Substitutions in a nanobody designed against a PemK/MazF family toxin

The target is a type II toxin-antitoxin system PemK/MazF family toxin from Chromatiaceae.

Target sequence: MFTGRPLPPLPPVVTEANWAAGFVHNCRQSLLLFGSNRSIPVPRRPVVEVRADGVRIVVLPCTSKTQSINLEFFELTPERIHWTRADAPRSYAFYRYETVPANALIGKKIGTMTHPARIDLMNWLKERY

Starting nanobody, numbered sequentially along the chain: EVQLVESGGGLVQPGGSLRLSCTASGMIGLVYIMGWYRQAPGNQRELAATIASNGYTEYADSVKGRFTISRDKNTVYLQMNSLKPEDTAVYYCHLQKYRIFGPSVHYWGQGTQVTVSS

The predicted pose of the binder on its target:
């Protein structure tokens, strides 16, 4: 099998065994496809961090629009996530992941998923992929 | 698997232009990054330009303003203007295919020579 020469070493590649801590950050909207066609643009959007992969991060974009009947969204209920702010809006993670450079994430994490929720999210994603 | 077919290299005088193309075939997935890396003799392979499946582009500082990457379906183009002798290198098409589970997979073309000389 022919392969090109590898680039300079990349950071360690994340596997399922290295599933991320379930952090949620705000992300620059301009680097995300989800929500990019809104008539009133928002400057940033929360994302669930799935894992790092080289210099990029695999993320699930979130929306605050109610999605209770939509099978494409995973709800971030109070049992599933510890938000850093008490008044955090309802949030739903979209199943179609994207990649963003690490510098697309703004500020500190804004939430952390519980361990059971990370397992639920993984299983929910496996049914879609 | 994914296969990458490059074309468009060659010999050009300084200040000239070339357009590289790379067509990906196979199971490239929905989330990927395509582009070119280049390697001059005695140097490490370095990024030149990339474009993600969502349209985000990235350029090495040494080529910004002179190179433009674009994508049409599974084909990526690199328009190289104002070429300089230091742009002489083998240009490799590269595709990084992401997966929701497990590490991304890297694919490389065979490379195409670009030579800029008088």
């Amino acid at each position: 099998m022919f392969t090109g020469r590898p680039l300079p070493p990349l950071p360690p590649v994340v596997t399922e065994a290295n599933w991320a801590a379930g952090f949620v950050h705000n992300c620059r909207q301009s680097l995300l496809l989800f929500g990019s066609n809104r008539s009133i643009p928002v400057p940033r959007r929360p994302v669930v961090e799935v894992r790092a992969d080289g210099v990029r991060i695999v993320v699930l974009p979130c929306t605050s629009k109610t999605q209770s009947i939509n099978l494409e969204f995973f709800e971030l209920t109070p049992e599933r996530i510890h938000w850093t702010r008490a008044d955090a809006p309802r949030s739903y993670a979209f199943y179609r992941y994207e990649t963003v450079p690490a510098n697309a994430l703004i500020g500190k994490k804004i939430g952390t998923m519980t361990h059971p929720a990370r397992i639920d999210l993984m299983n929910w994603l496996k049914e879609r992929y | 698997e994914v296969q990458l077919v490059e074309s468009g290299g060659g010999l050009v005088q300084p200040g000239g232009s070339l357009r590289l193309s790379c067509t990906a075939s196979g199971m490239i997935g929905l989330v990927y990054i395509m582009g070119w890396y280049r390697q001059a003799p005695g140097n490490q392979r370095e990024l030149a330009a990339t474009i993600a499946s969502n349209g985000y582009t990235e350029y090495a500082d040494s080529v910004k303003g002179r190179f433009t990457i674009s994508r049409d379906k599974n084909t990526v183009y690199l328009q190289m203007n104002s070429l300089k002798p230091e742009d002489t290198a083998v240009y490799y098409c590269h595709l990084q295919k992401y997966r929701i589970f497990g590490p991304s997979v890297h694919y490389w073309g065979q490379g195409t020579q670009v030579t800029v000389s008088s």

All structures and binding outcomes here are model predictions, not measurements.

Problem 1. How does I100→Y, in the nanobody's CDR3, compare with the starting design, the first incumbent?

Solution. It scores far below the incumbent. I100 rests against target Y97, L125 and Y129, and its backbone hydrogen-bonds to target R51. With tyrosine, the model cannot place the nanobody reliably. A long ring with a polar tip probably fits badly in a hydrophobic space that suits isoleucine.

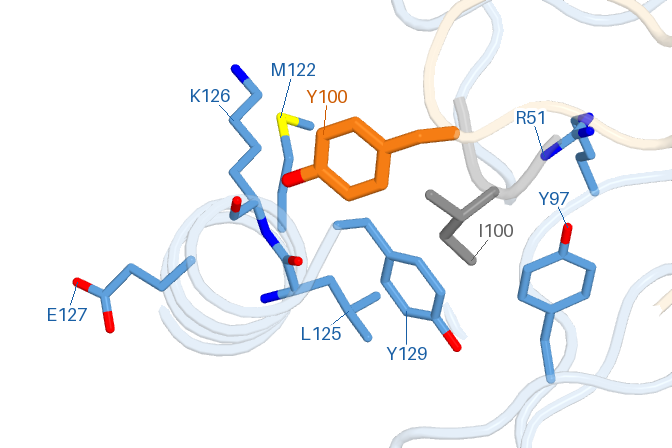
I100→Y overlaid on the earlier pose near target R51, Y97, L125 and Y129, with the old side chain gray, the new one orange and target residues blue. Dashes in these pictures mark polar contacts in a single prediction; the text goes by what most predictions agree on, which may be fewer bonds.

Problem 2. What does P103→E do in the same loop?

Solution. The design scores below the incumbent, and its placement is uncertain. P103 only grazes target V14 and D53, so lost contact explains little. Proline may hold the loop in a useful shape, and glutamate also brings negative charge near the acidic D53.

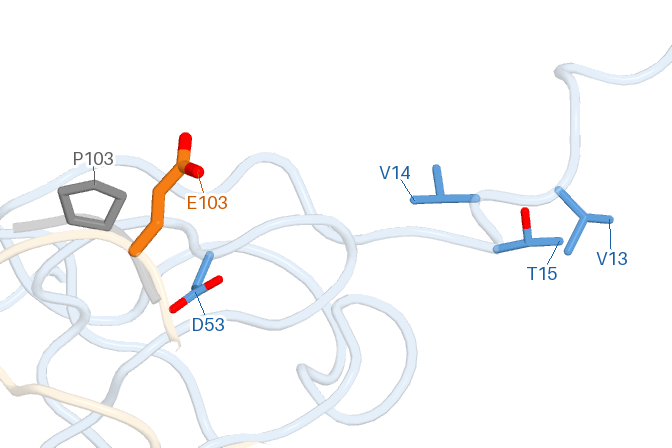
P103→E beside target V13, V14, T15 and D53.

Problem 3. How does the CDR3 substitution F101→Q fare?

Solution. It falls far below the incumbent. F101 lies against target W19 and the helix residues M122, L125 and K126, whereas the glutamine design finds no dependable position. A polar amide is likely a poor replacement for a ring that covers a largely hydrophobic surface.

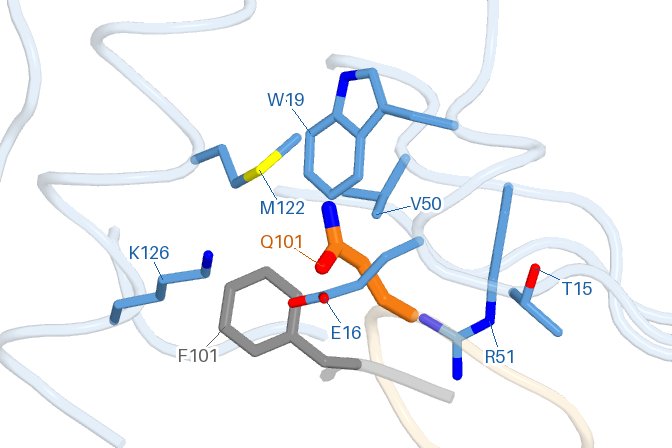
F101→Q overlaid on the earlier pose near target W19, M122 and K126.

Problem 4. In CDR1, what follows from V31→R?

Solution. The score is far below the incumbent's. V31 makes a nonpolar contact with Y97 in a target loop. The arginine design has no trustworthy pose, which suggests that a long, charged side chain is hard to accommodate there.

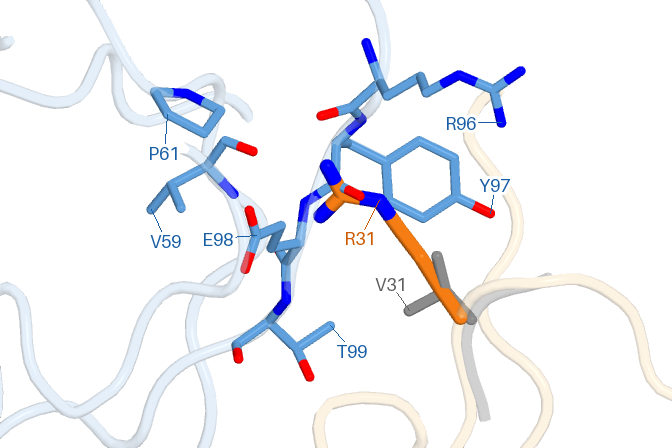
V31→R overlaid on the earlier pose near target R96, Y97, E98 and T99.

Problem 5. Where does V31→W place the design?

Solution. Far below the incumbent, with the binding mode unresolved. Tryptophan could in principle stack with target Y97, which valine touches, but it needs much more room. Since arginine is uncharacteristically large for this spot too, size is a plausible common cause.

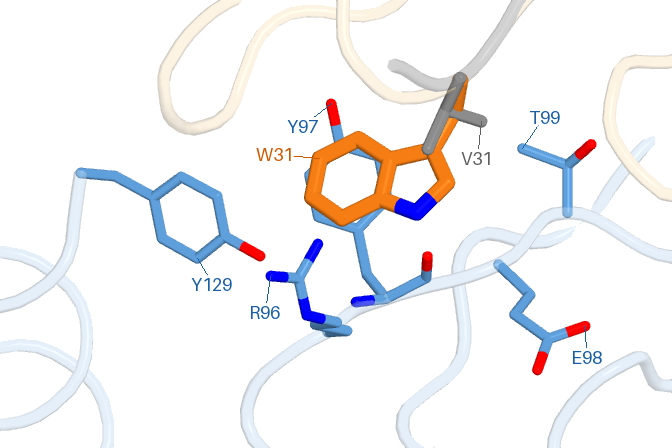
V31→W overlaid on the earlier pose near target R96, Y97, E98 and T99.

Problem 6. What is the effect of Y98→W in CDR3?

Solution. This design scores far below the incumbent. The nanobody's Y98 nestles against target D53, R56 and T99, while its backbone hydrogen-bonds to target Y97. Tryptophan leaves the complex poorly defined, perhaps because its wider ring system pushes these partners apart.

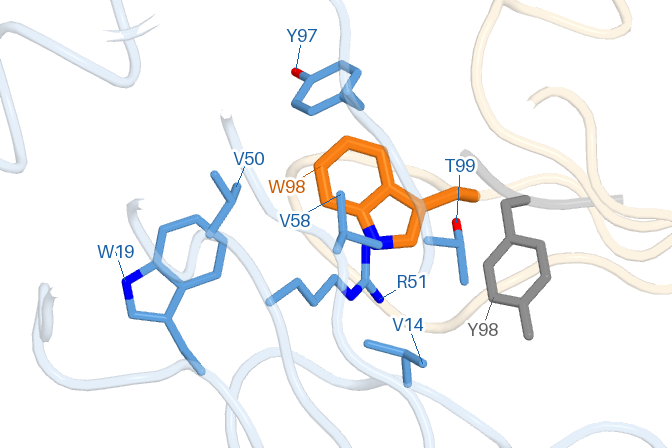
Y98→W among target R51, V58, Y97 and T99.

Problem 7. How does the nanobody respond to F101→Y?

Solution. Its score drops far below the incumbent's, and no reliable pose emerges. The only addition is a hydroxyl on the ring that meets target W19, M122, L125 and K126. That group may be crowded, or buried without a hydrogen-bond partner.

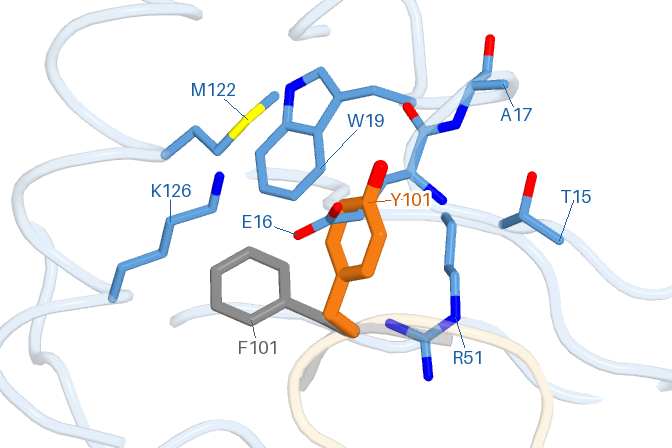
F101→Y overlaid on the earlier pose near target E16, W19, M122 and K126.

Problem 8. In CDR2, what comes of N54→D?

Solution. The result is far below the incumbent. N54 hydrogen-bonds to the backbone of target L31; with aspartate, the docking is uncertain. Aspartate has a similar shape but cannot donate a hydrogen bond as the amide can, and its charge may clash with nearby target E98.

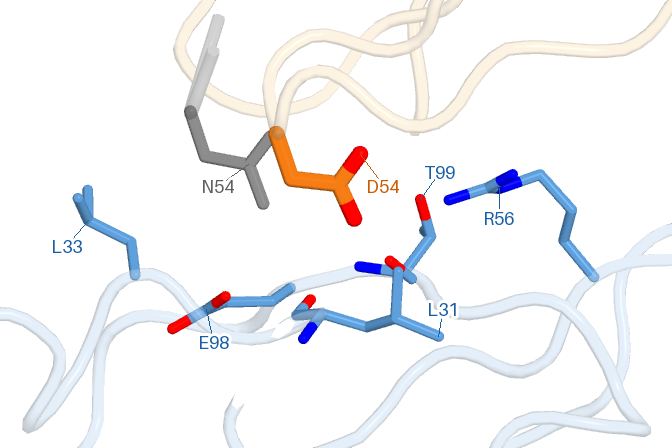
N54→D beside target L31, L33, E98 and T99.

Problem 9. How does F101→L compare?

Solution. It scores below the incumbent, though by less than glutamine or tyrosine at this position. The pose is again doubtful. Leucine keeps the nonpolar character that seems to suit target W19, M122 and L125, but probably covers them less fully than a flat phenyl ring.

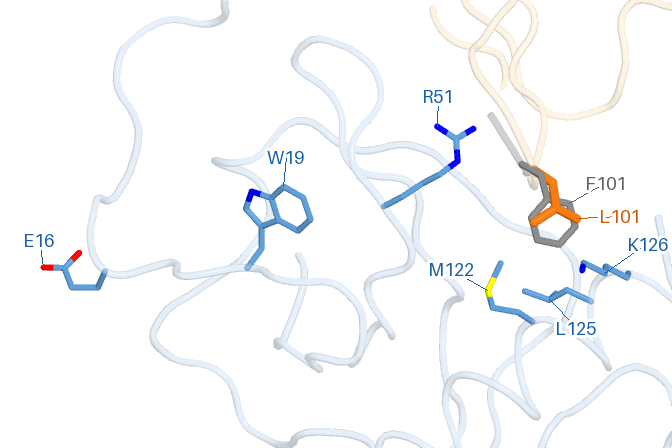
F101→L among target W19, M122, L125 and K126.

Problem 10. What does I33→V do in CDR1?

Solution. It scores above the incumbent and takes its place, so V33 is carried forward. Isoleucine and valine both lean against R56 on a target strand, so the contacts do not explain the gain. Being shorter by one carbon may let the side chain settle more comfortably.

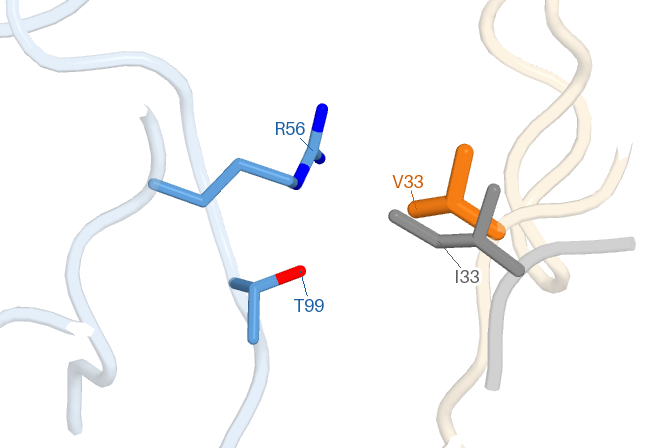
I33→V beside target R56 and T99.

Problem 11. With V33 in place, how does P103→H fare in CDR3?

Solution. The design lands far below the incumbent and cannot be positioned with confidence. Here P103 only brushes target R51 and D53. Histidine lacks glutamate's negative charge yet also loses, so proline's restraint on the loop is the likelier shared explanation.

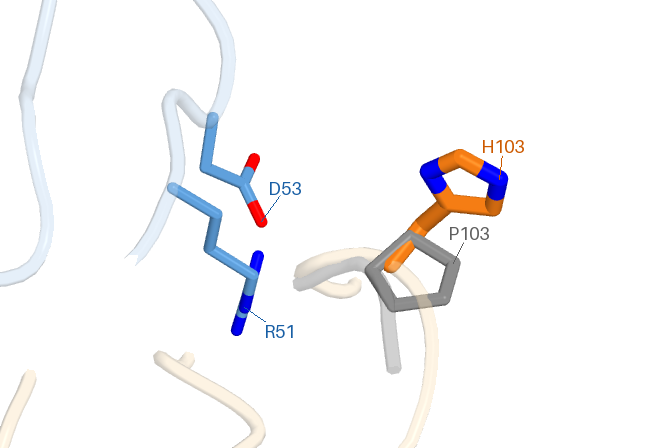
P103→H overlaid on the earlier pose near target R51 and D53.

Problem 12. What happens when V31→W is made alongside V33?

Solution. Once more the score is far below the incumbent's. V31 still touches target Y97, and tryptophan again leaves the placement unsettled. Shortening the nanobody's residue 33 apparently does not make room for a large ring at 31.

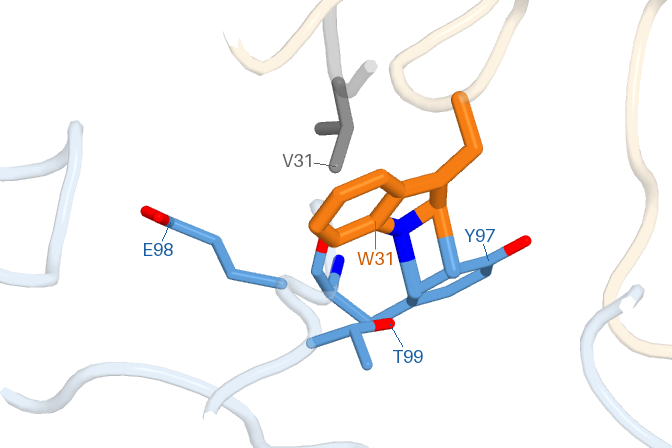
V31→W beside target Y97, E98 and T99.

Problem 13. Back in CDR3, what is the result of F101→R?

Solution. It scores far below the incumbent. In this incumbent F101 covers target M122, L125 and K126, and the arginine design yields no credible arrangement. Arginine would put positive charge on a nonpolar patch beside a lysine. Together, the substitutions here suggest a need for both hydrophobicity and phenylalanine's shape.

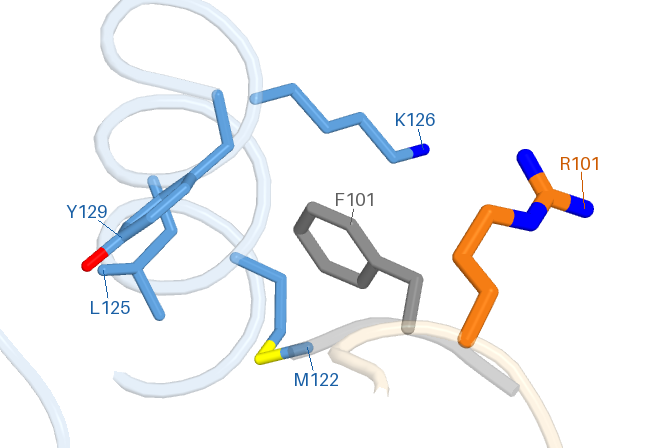
F101→R overlaid on the earlier pose near target M122, L125, K126 and Y129.

Problem 14. How does Y98→F, also in CDR3, compare with the incumbent?

Solution. This design rises above it and becomes the incumbent, carrying V33 and F98. Phenylalanine keeps tyrosine's contacts with target D53, R56 and T99, and the backbone hydrogen bond to target Y97. Elsewhere, the nanobody's H106 gains a contact with target L10. The hydroxyl appears dispensable, and removing it may ease crowding or the cost of burying a polar group.

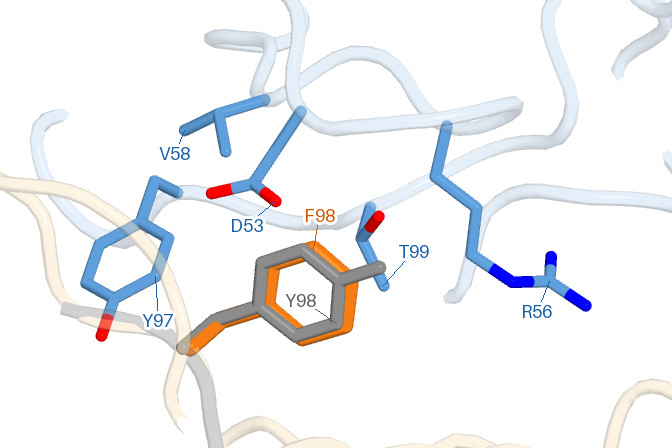
Y98→F among target D53, R56, V58, Y97 and T99.

Problem 15. What does the CDR3 substitution S104→P bring?

Solution. A score far below the incumbent's, and an uncertain pose. S104 hydrogen-bonds to target D53 through both its side chain and its backbone. Proline has neither a hydroxyl nor a backbone NH, and it restricts the loop's shape; any of these differences could account for the loss.

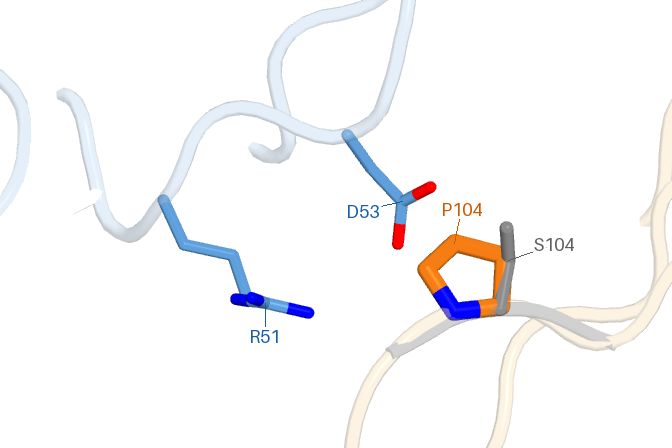
S104→P overlaid on the earlier pose near target R51 and D53.

Problem 16. Where does F98→T stand?

Solution. It stands far below the incumbent. Threonine keeps the backbone bond to target Y97 and the contact with target T99, and forms a hydrogen bond to target D53. However, the ring's packing against D53 and R56 disappears, as does the backbone bond from the nanobody's S104 to D53. The new hydrogen bond seemingly cannot make up for these losses. With tryptophan also disfavored, a single ring looks the best size.

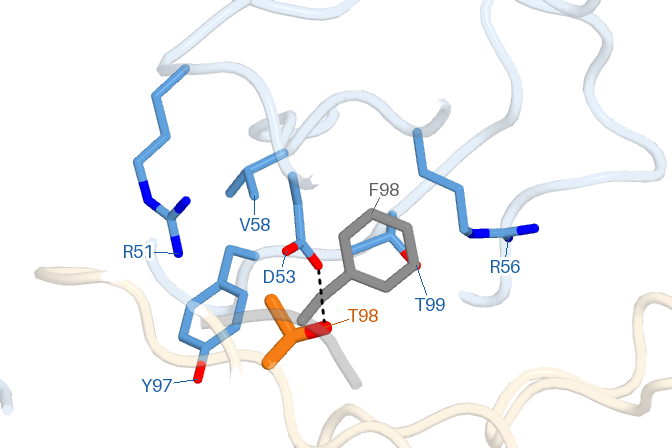
F98→T among target D53, R56, V58, Y97 and T99.

Problem 17. In the nanobody's CDR2, what is the effect of T50→V?

Solution. The design scores above the incumbent and replaces it. T50 has no persistent target contact, and valine only just reaches target R56, but the nanobody shifts position. Its V31 now touches target E98, its N54 hydrogen-bonds to the backbone of target T99, and its Y56 hydrogen-bonds to target R56. Its R45 and W108 lose contact with target P8. Exchanging a hydroxyl for a methyl group may act indirectly, by changing how CDR1 and CDR2 sit against the target.

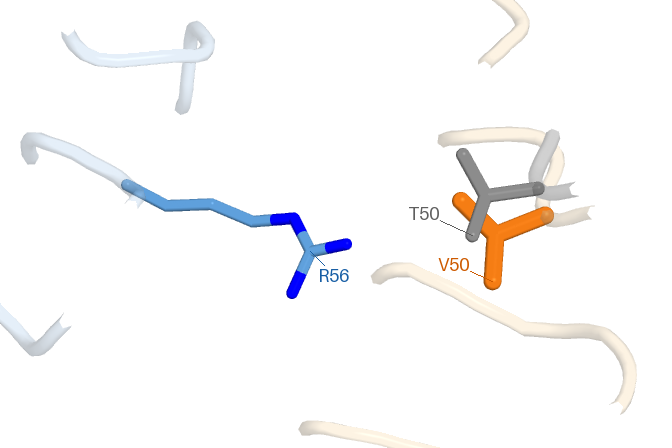
T50→V beside target R56.

The best design overall combines I33→V, Y98→F and T50→V. It scores far above the start, and its predicted interface is moderately confident.

Final sequence: EVQLVESGGGLVQPGGSLRLSCTASGMIGLVYVMGWYRQAPGNQRELAAVIASNGYTEYADSVKGRFTISRDKNTVYLQMNSLKPEDTAVYYCHLQKFRIFGPSVHYWGQGTQVTVSS

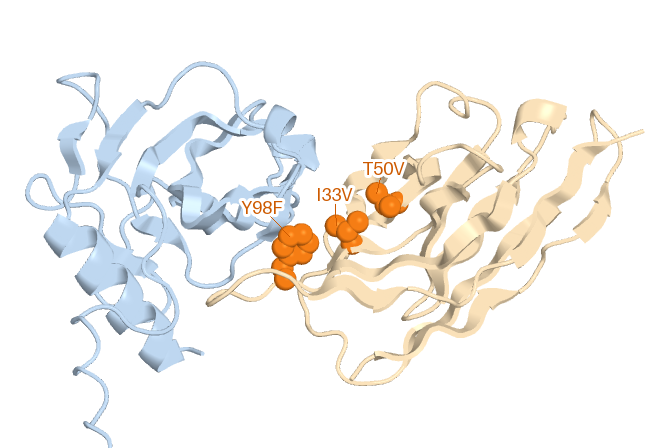
The final complex, with the target pale blue, the nanobody pale orange and the side chains that differ from the start as orange spheres.

The predictions favor a CDR3 that combines backbone pairing with closely fitted hydrophobic side chains. The backbones of nanobody R99, I100 and G102 hydrogen-bond to target R51, while S104 holds target D53. Phenylalanine is preferred at nanobody position 98, against target D53, R56, V58 and T99, and at 101, against the helix bearing M122, L125 and K126. Between them, isoleucine at 100 fits against target V50, Y97, L125 and Y129. Proline is favored at 103, possibly for loop shape.

In CDR1 and CDR2, the predictions favor valine at 31, 33 and 50, and a neutral amide at 54, which bonds to target E98 and the backbones of L31 and T99. Target R56 is a polar hub, forming hydrogen bonds with nanobody Y56 and Q96 and a salt bridge with E58, although those positions are untested by substitution.

The changes to avoid, as modelled, are extra bulk at nanobody positions 31, 98 and 100, a small side chain at 98, polar or smaller replacements at 101, aspartate at 54, loss of proline at 103 and its introduction at 104. Every predicted gain comes from a small change that removes a carbon or a hydroxyl while keeping the side chain's general shape.